Let's begin with a phenylalanine. It sits in a loop of our target, 3-hydroxyanthranilate 3,4-dioxygenase, and the heavy chain of our starting antibody Fv gathers around its ring. Every structure and outcome you'll meet here is computed, and none is measured in an experiment.

Here is the target: MERPVRVRTWVEENRDSFLPPVCNKLLHKEQLKVMFIGGPNIRKDYHIEEGEEVFYQLQGDMVLQVLERGKHRDVAIQQGEIFLLPAGIPHSPQRFANTVGLVIERRRLKTELDGLRYYVGNTTDVLFEKWFYCEDLGTQLAPIIQEAERGHVAVAAGGLLCGDHGGTAPEPDPR

And here is the starting antibody: VH: EVQLQQSGAELVKAGASVKLSCPASGLSVNTEFIHWVKQRPEQGLEWIGRIVMKFSLIKFDPKFQGKATITADTSSNTAYLQLSSLTSEDTAVYYCARQGPFRLDYWGQGTTLTVSS VL: DIQMTQSSSSFSVSLGDRVTITCKATEDIDEWLAWYQQKPGSAPRLLISGATTLATGVPSRFSGSGSGKDYTLSITSLQTEDVATYYCQQSRSSVWTFGGGTKLEIK

We number sequentially along each chain.

## Step 1: Aromatic exchanges

Heavy-chain F33Y and light-chain W32F together give a better predicted binder. Heavy-chain Phe33, in CDR-H1, rests against target Asp61, Phe96 and Thr99. Tyrosine lies against Gly60 and Thr99 and hydrogen-bonds to Asp61, side chain and backbone. In CDR-L1, the smaller ring still meets target Arg8 and Leu58. A hydroxyl plausibly suits the aspartate, but we can't divide the credit. Both replacements enter the running best.

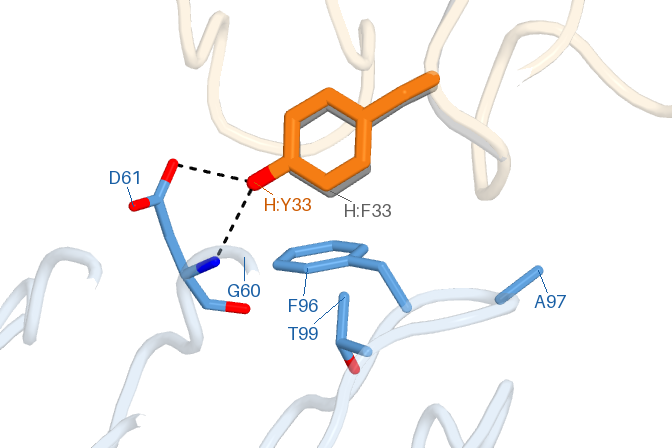
Heavy-chain F33Y beside target Gly60, Asp61 and Thr99, with the old side chain gray, the new one orange and the target's residues blue. Dashes in these pictures mark polar contacts in a single prediction; the text goes by what most predictions agree on, which may be fewer bonds.

## Step 2: A framework serine

Light-chain S49T is predicted to be tolerated, with little change either way. The serine has no consistent partner here, and threonine only grazes target Glu12. We keep serine.

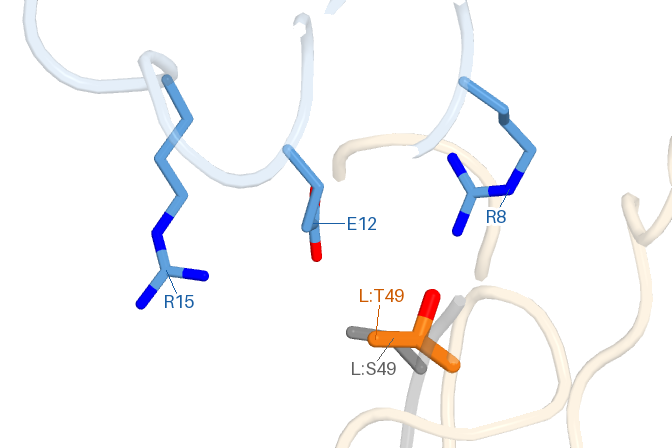
Light-chain S49T near target Arg8, Glu12 and Arg15.

## Step 3: A larger ring in CDR-H2

Now pair heavy-chain F55W with light-chain S91T, and we get a large predicted loss. Heavy-chain Phe55 covers target Val63, Gln65, Asp74, Gln94 and Phe96. Tryptophan covers the same patch and adds a hydrogen bond to Asp74, while the CDR-L3 threonine retains the backbone bond to target Gln79. Elsewhere, though, heavy-chain Lys54 leaves target Ile42, and heavy-chain Phe102 leaves target Arg8. Extra bulk may disturb the fit, but other contacts form too, so the size of the loss is unexplained. We keep neither.

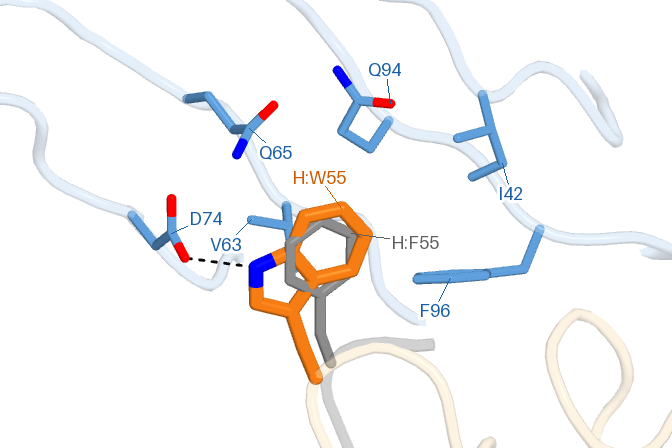
Heavy-chain F55W among target Val63, Gln65, Asp74, Gln94 and Phe96.

## Step 4: Leucine and serine

With heavy-chain F55L and light-chain G50S, we expect a far weaker binder. The antibody can no longer be placed reliably, so there are no new contacts to read. Leucine may cover the patch around target Phe96 poorly, or serine may crowd the spot where the CDR-L2 glycine brushes target Arg8. Both are dropped.

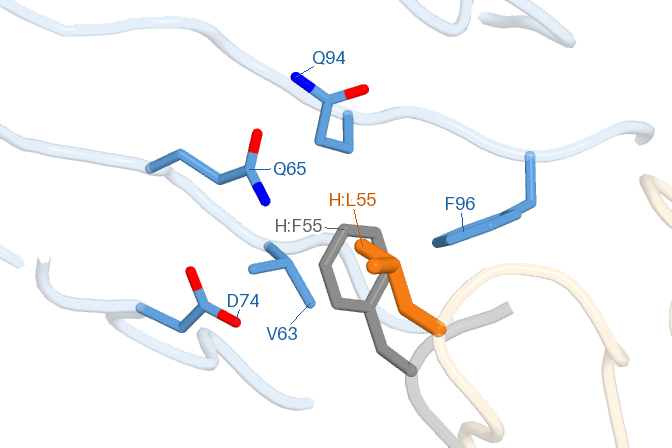
The site of heavy-chain F55L, with target Val63, Gln94 and Phe96.

## Step 5: The serines of CDR-L3

Light-chain S91D with S94A makes a poorer predicted binder. Aspartate preserves the backbone bond to target Gln79, while alanine loses serine's faint touch there. Across in the heavy chain, Gly100 loses its backbone bond to target Gln59, and Phe102 withdraws from target Arg8 and Val11. Perhaps the disturbance spreads between loops. The running best stands.

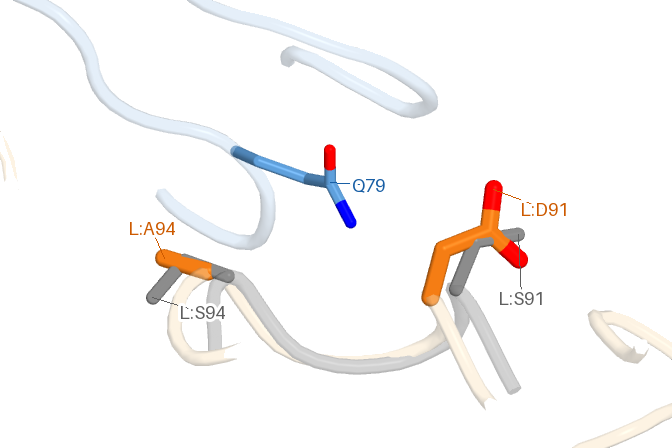
Light-chain S91D and S94A beside target Gln79.

## Step 6: Shortening an arginine

Heavy-chain R50T is predicted to be severely damaging. This CDR-H2 arginine forms a salt bridge with target Asp61, and with threonine no dependable arrangement of the complex emerges. A short, neutral side chain presumably lacks both the reach and the charge, so arginine stays.

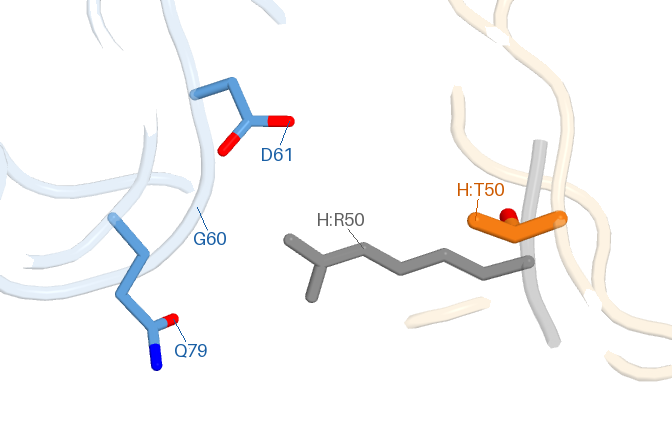
The site of heavy-chain R50T, with target Gly60, Asp61 and Gln79.

## Step 7: Amide to acid

What about heavy-chain Q99E? It gives a far poorer predicted binder. Glutamine, in CDR-H3, hydrogen-bonds with target Asn98, including its backbone, whereas the glutamate complex is too uncertain to interpret. The shapes are similar, but glutamate brings a negative charge and gives up the amide's hydrogen-bond donor, and either could matter. We retain glutamine.

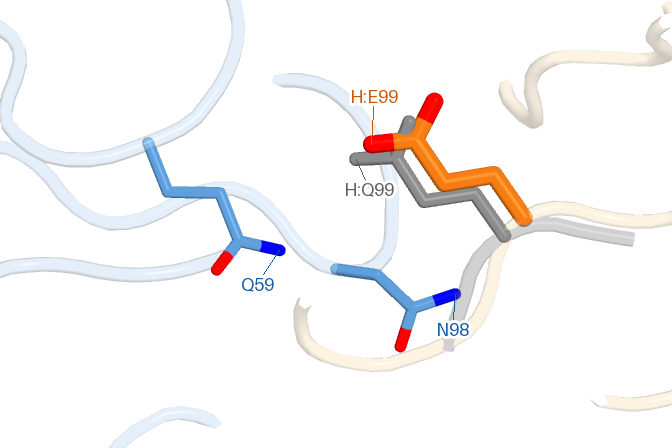
The site of heavy-chain Q99E, with target Gln59 and Asn98.

## Step 8: A hydroxyl and a charge

Heavy-chain Y33F plus light-chain D30N is a predicted loss. Phenylalanine resumes its original contacts and forfeits the hydrogen bonds to target Asp61. In CDR-L1, aspartate only skims target Arg8, while asparagine hydrogen-bonds to target Arg6. This again suggests that the hydroxyl helps, though the paired replacement prevents a clean test. Neither goes forward.

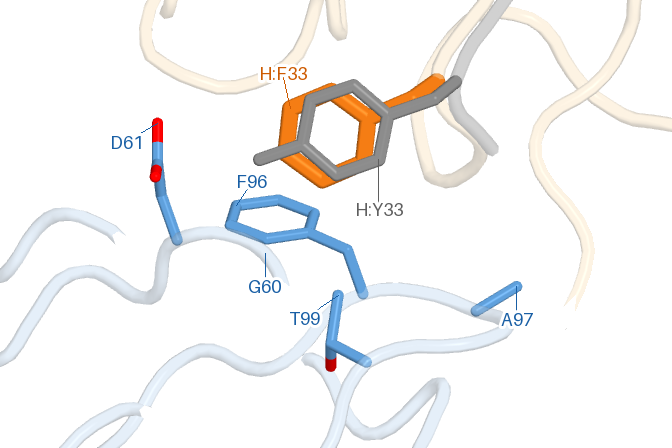
Heavy-chain Y33F beside target Asp61, Phe96 and Thr99.

## Step 9: Arginine to tryptophan

Heavy-chain R50W is expected to be a much weaker binder. Tryptophan reaches target Asp61 but cannot make the salt bridge, and heavy-chain Tyr33 also loses its bond to that side chain. Taken with threonine, this suggests that Asp61 needs a charged partner and that bulk is no substitute. Arginine remains.

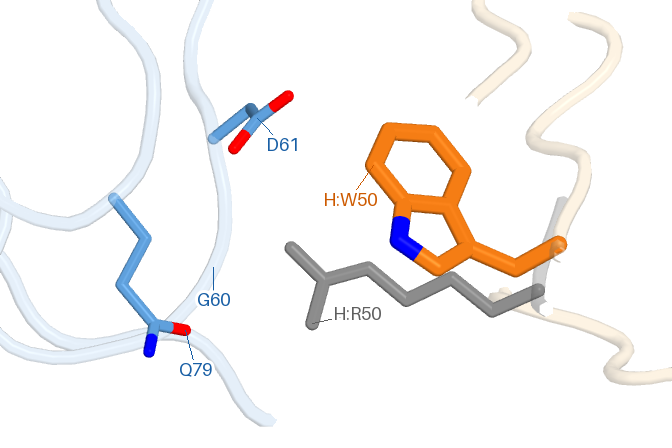
Heavy-chain R50W near target Gly60, Asp61 and Gln79.

## Step 10: The proline of CDR-H3

Heavy-chain P101F is predicted to be advantageous. In the running best, proline leans only on target Asn98. Phenylalanine keeps that contact and extends to target Arg15, Phe18, Leu19 and Val100. It probably buries a largely hydrophobic surface beyond proline's reach, and we carry it forward.

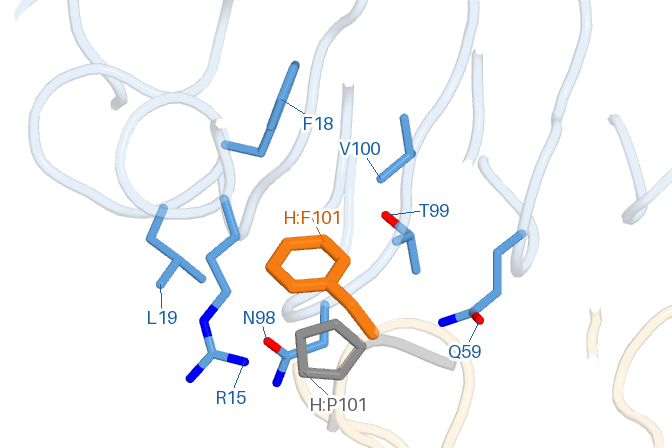
Heavy-chain P101F among target Arg15, Phe18, Leu19, Asn98 and Val100.

## Step 11: Ring to branched chain

Light-chain F32L brings a predicted loss. Phenylalanine spans target Arg8 and Leu58, but leucine meets only Arg8. The original tryptophan also reaches both, so an aromatic ring seems suited to this gap. Phenylalanine stays.

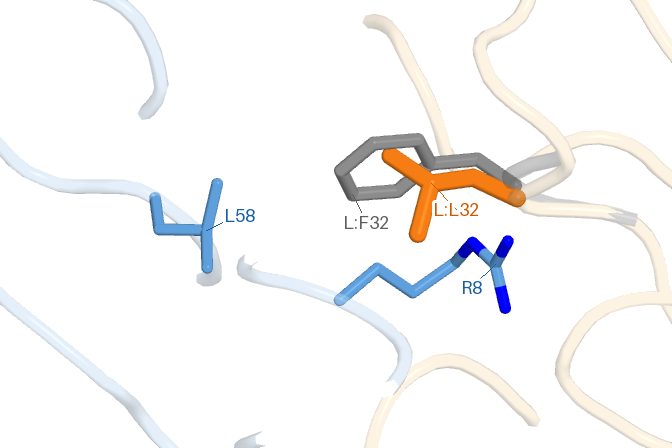
Light-chain F32L beside target Arg8 and Leu58.

## Step 12: The glutamate of CDR-L1

Light-chain E31P yields a better predicted binder. Notice what it surrenders: salt bridges to target Arg6 and Arg8, and a backbone bond to Arg8. Proline instead settles against the target helix at Arg8 and Glu12. CDR-H3 contacts shift too, with heavy-chain Phe101 trading target Leu19 for Val11 and gaining a backbone bond to Asn98. Proline may stiffen its loop, or removing an acid near Glu12 may help. This becomes the running best.

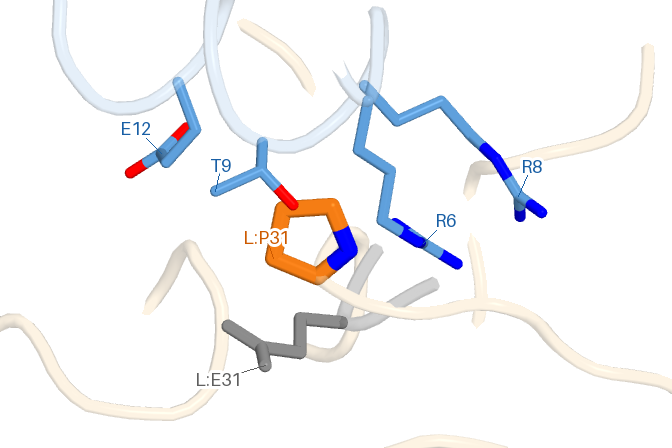
Light-chain E31P near target Arg6, Arg8 and Glu12, with the old binder laid onto the new pose.

## Step 13: A hydroxyl in CDR-H3

Heavy-chain F101Y is predicted to be damaging. Tyrosine still meets target Arg15, Phe18, Asn98 and Val100, but loses Val11 and the backbone bond to Asn98. A polar tip may sit badly in these greasy surroundings. We keep phenylalanine.

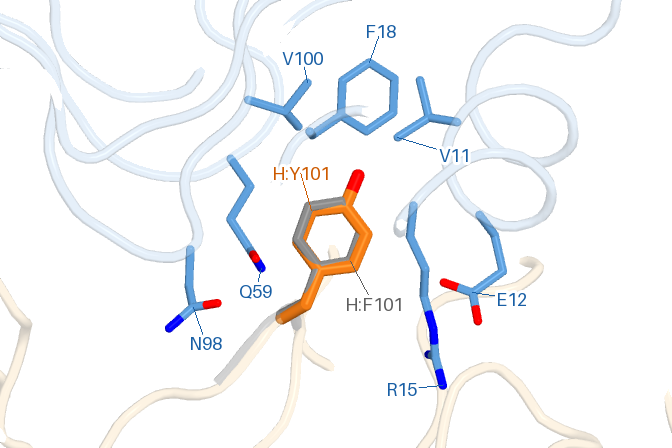
Heavy-chain F101Y among target Val11, Arg15, Phe18, Asn98 and Val100.

## Step 14: Tyrosine and lysine

Combine heavy-chain F55Y with light-chain S94K, and the expected result is a weaker binder. Tyrosine turns phenylalanine's close contact with target Gln65 into a hydrogen bond. Lysine touches target Gln79, as serine does, and adds a bond to Gln78, while heavy-chain Phe102 loses target Leu58. The new bonds may not repay the cost of shedding water, though we can't single out either replacement. Neither is kept.

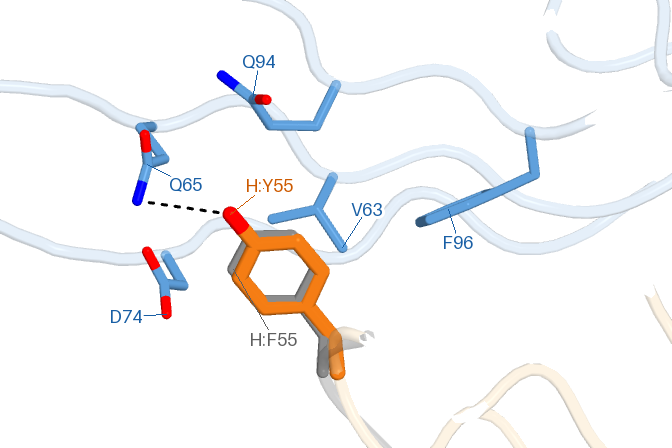
Heavy-chain F55Y among target Val63, Gln65, Asp74, Gln94 and Phe96.

## What this target wants

Our overall best carries heavy-chain F33Y and P101F with light-chain W32F and E31P. It is a far better predicted binder than the start, and its interface is modelled with confidence.

Here is its sequence: VH: EVQLQQSGAELVKAGASVKLSCPASGLSVNTEYIHWVKQRPEQGLEWIGRIVMKFSLIKFDPKFQGKATITADTSSNTAYLQLSSLTSEDTAVYYCARQGFFRLDYWGQGTTLTVSS VL: DIQMTQSSSSFSVSLGDRVTITCKATEDIDPFLAWYQQKPGSAPRLLISGATTLATGVPSRFSGSGSGKDYTLSITSLQTEDVATYYCQQSRSSVWTFGGGTKLEIK

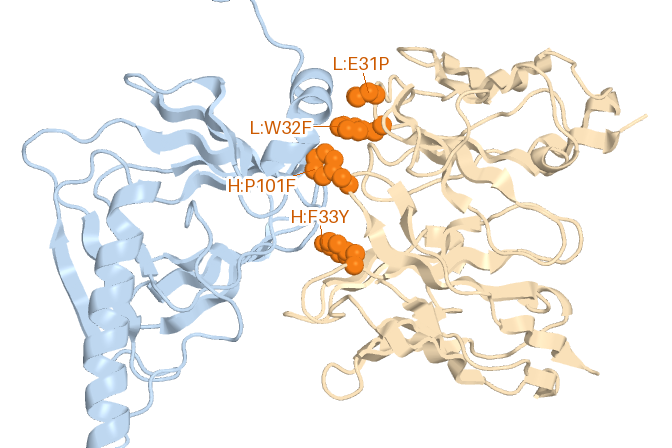
The whole final complex, with the target pale blue, the binder pale orange and the side chains that differ from the start as orange spheres.

So what do the predictions favor? On the heavy chain, they favor a positive Arg50 at target Asp61, probably helped by Tyr33, and a neutral amide, Gln99, at target Asn98. They favor a plain aromatic ring at heavy-chain 101, against target Phe18 and Val100. The same seems true of heavy-chain 55, beside our opening residue, target Phe96, although that position never changes alone.

On the light chain, they favor Pro31 and an aromatic residue at 32 against target Arg8. In the final model, light-chain Asp28 supplies salt bridges to target Arg6 and Arg8, and the CDR-L3 backbone holds target Gln79.

They argue against removing the charge at heavy-chain 50, putting an acid at 99 or adding a hydroxyl at 101. And an extra hydrogen bond does not assure a predicted gain, so always check what the rest of the interface gives up.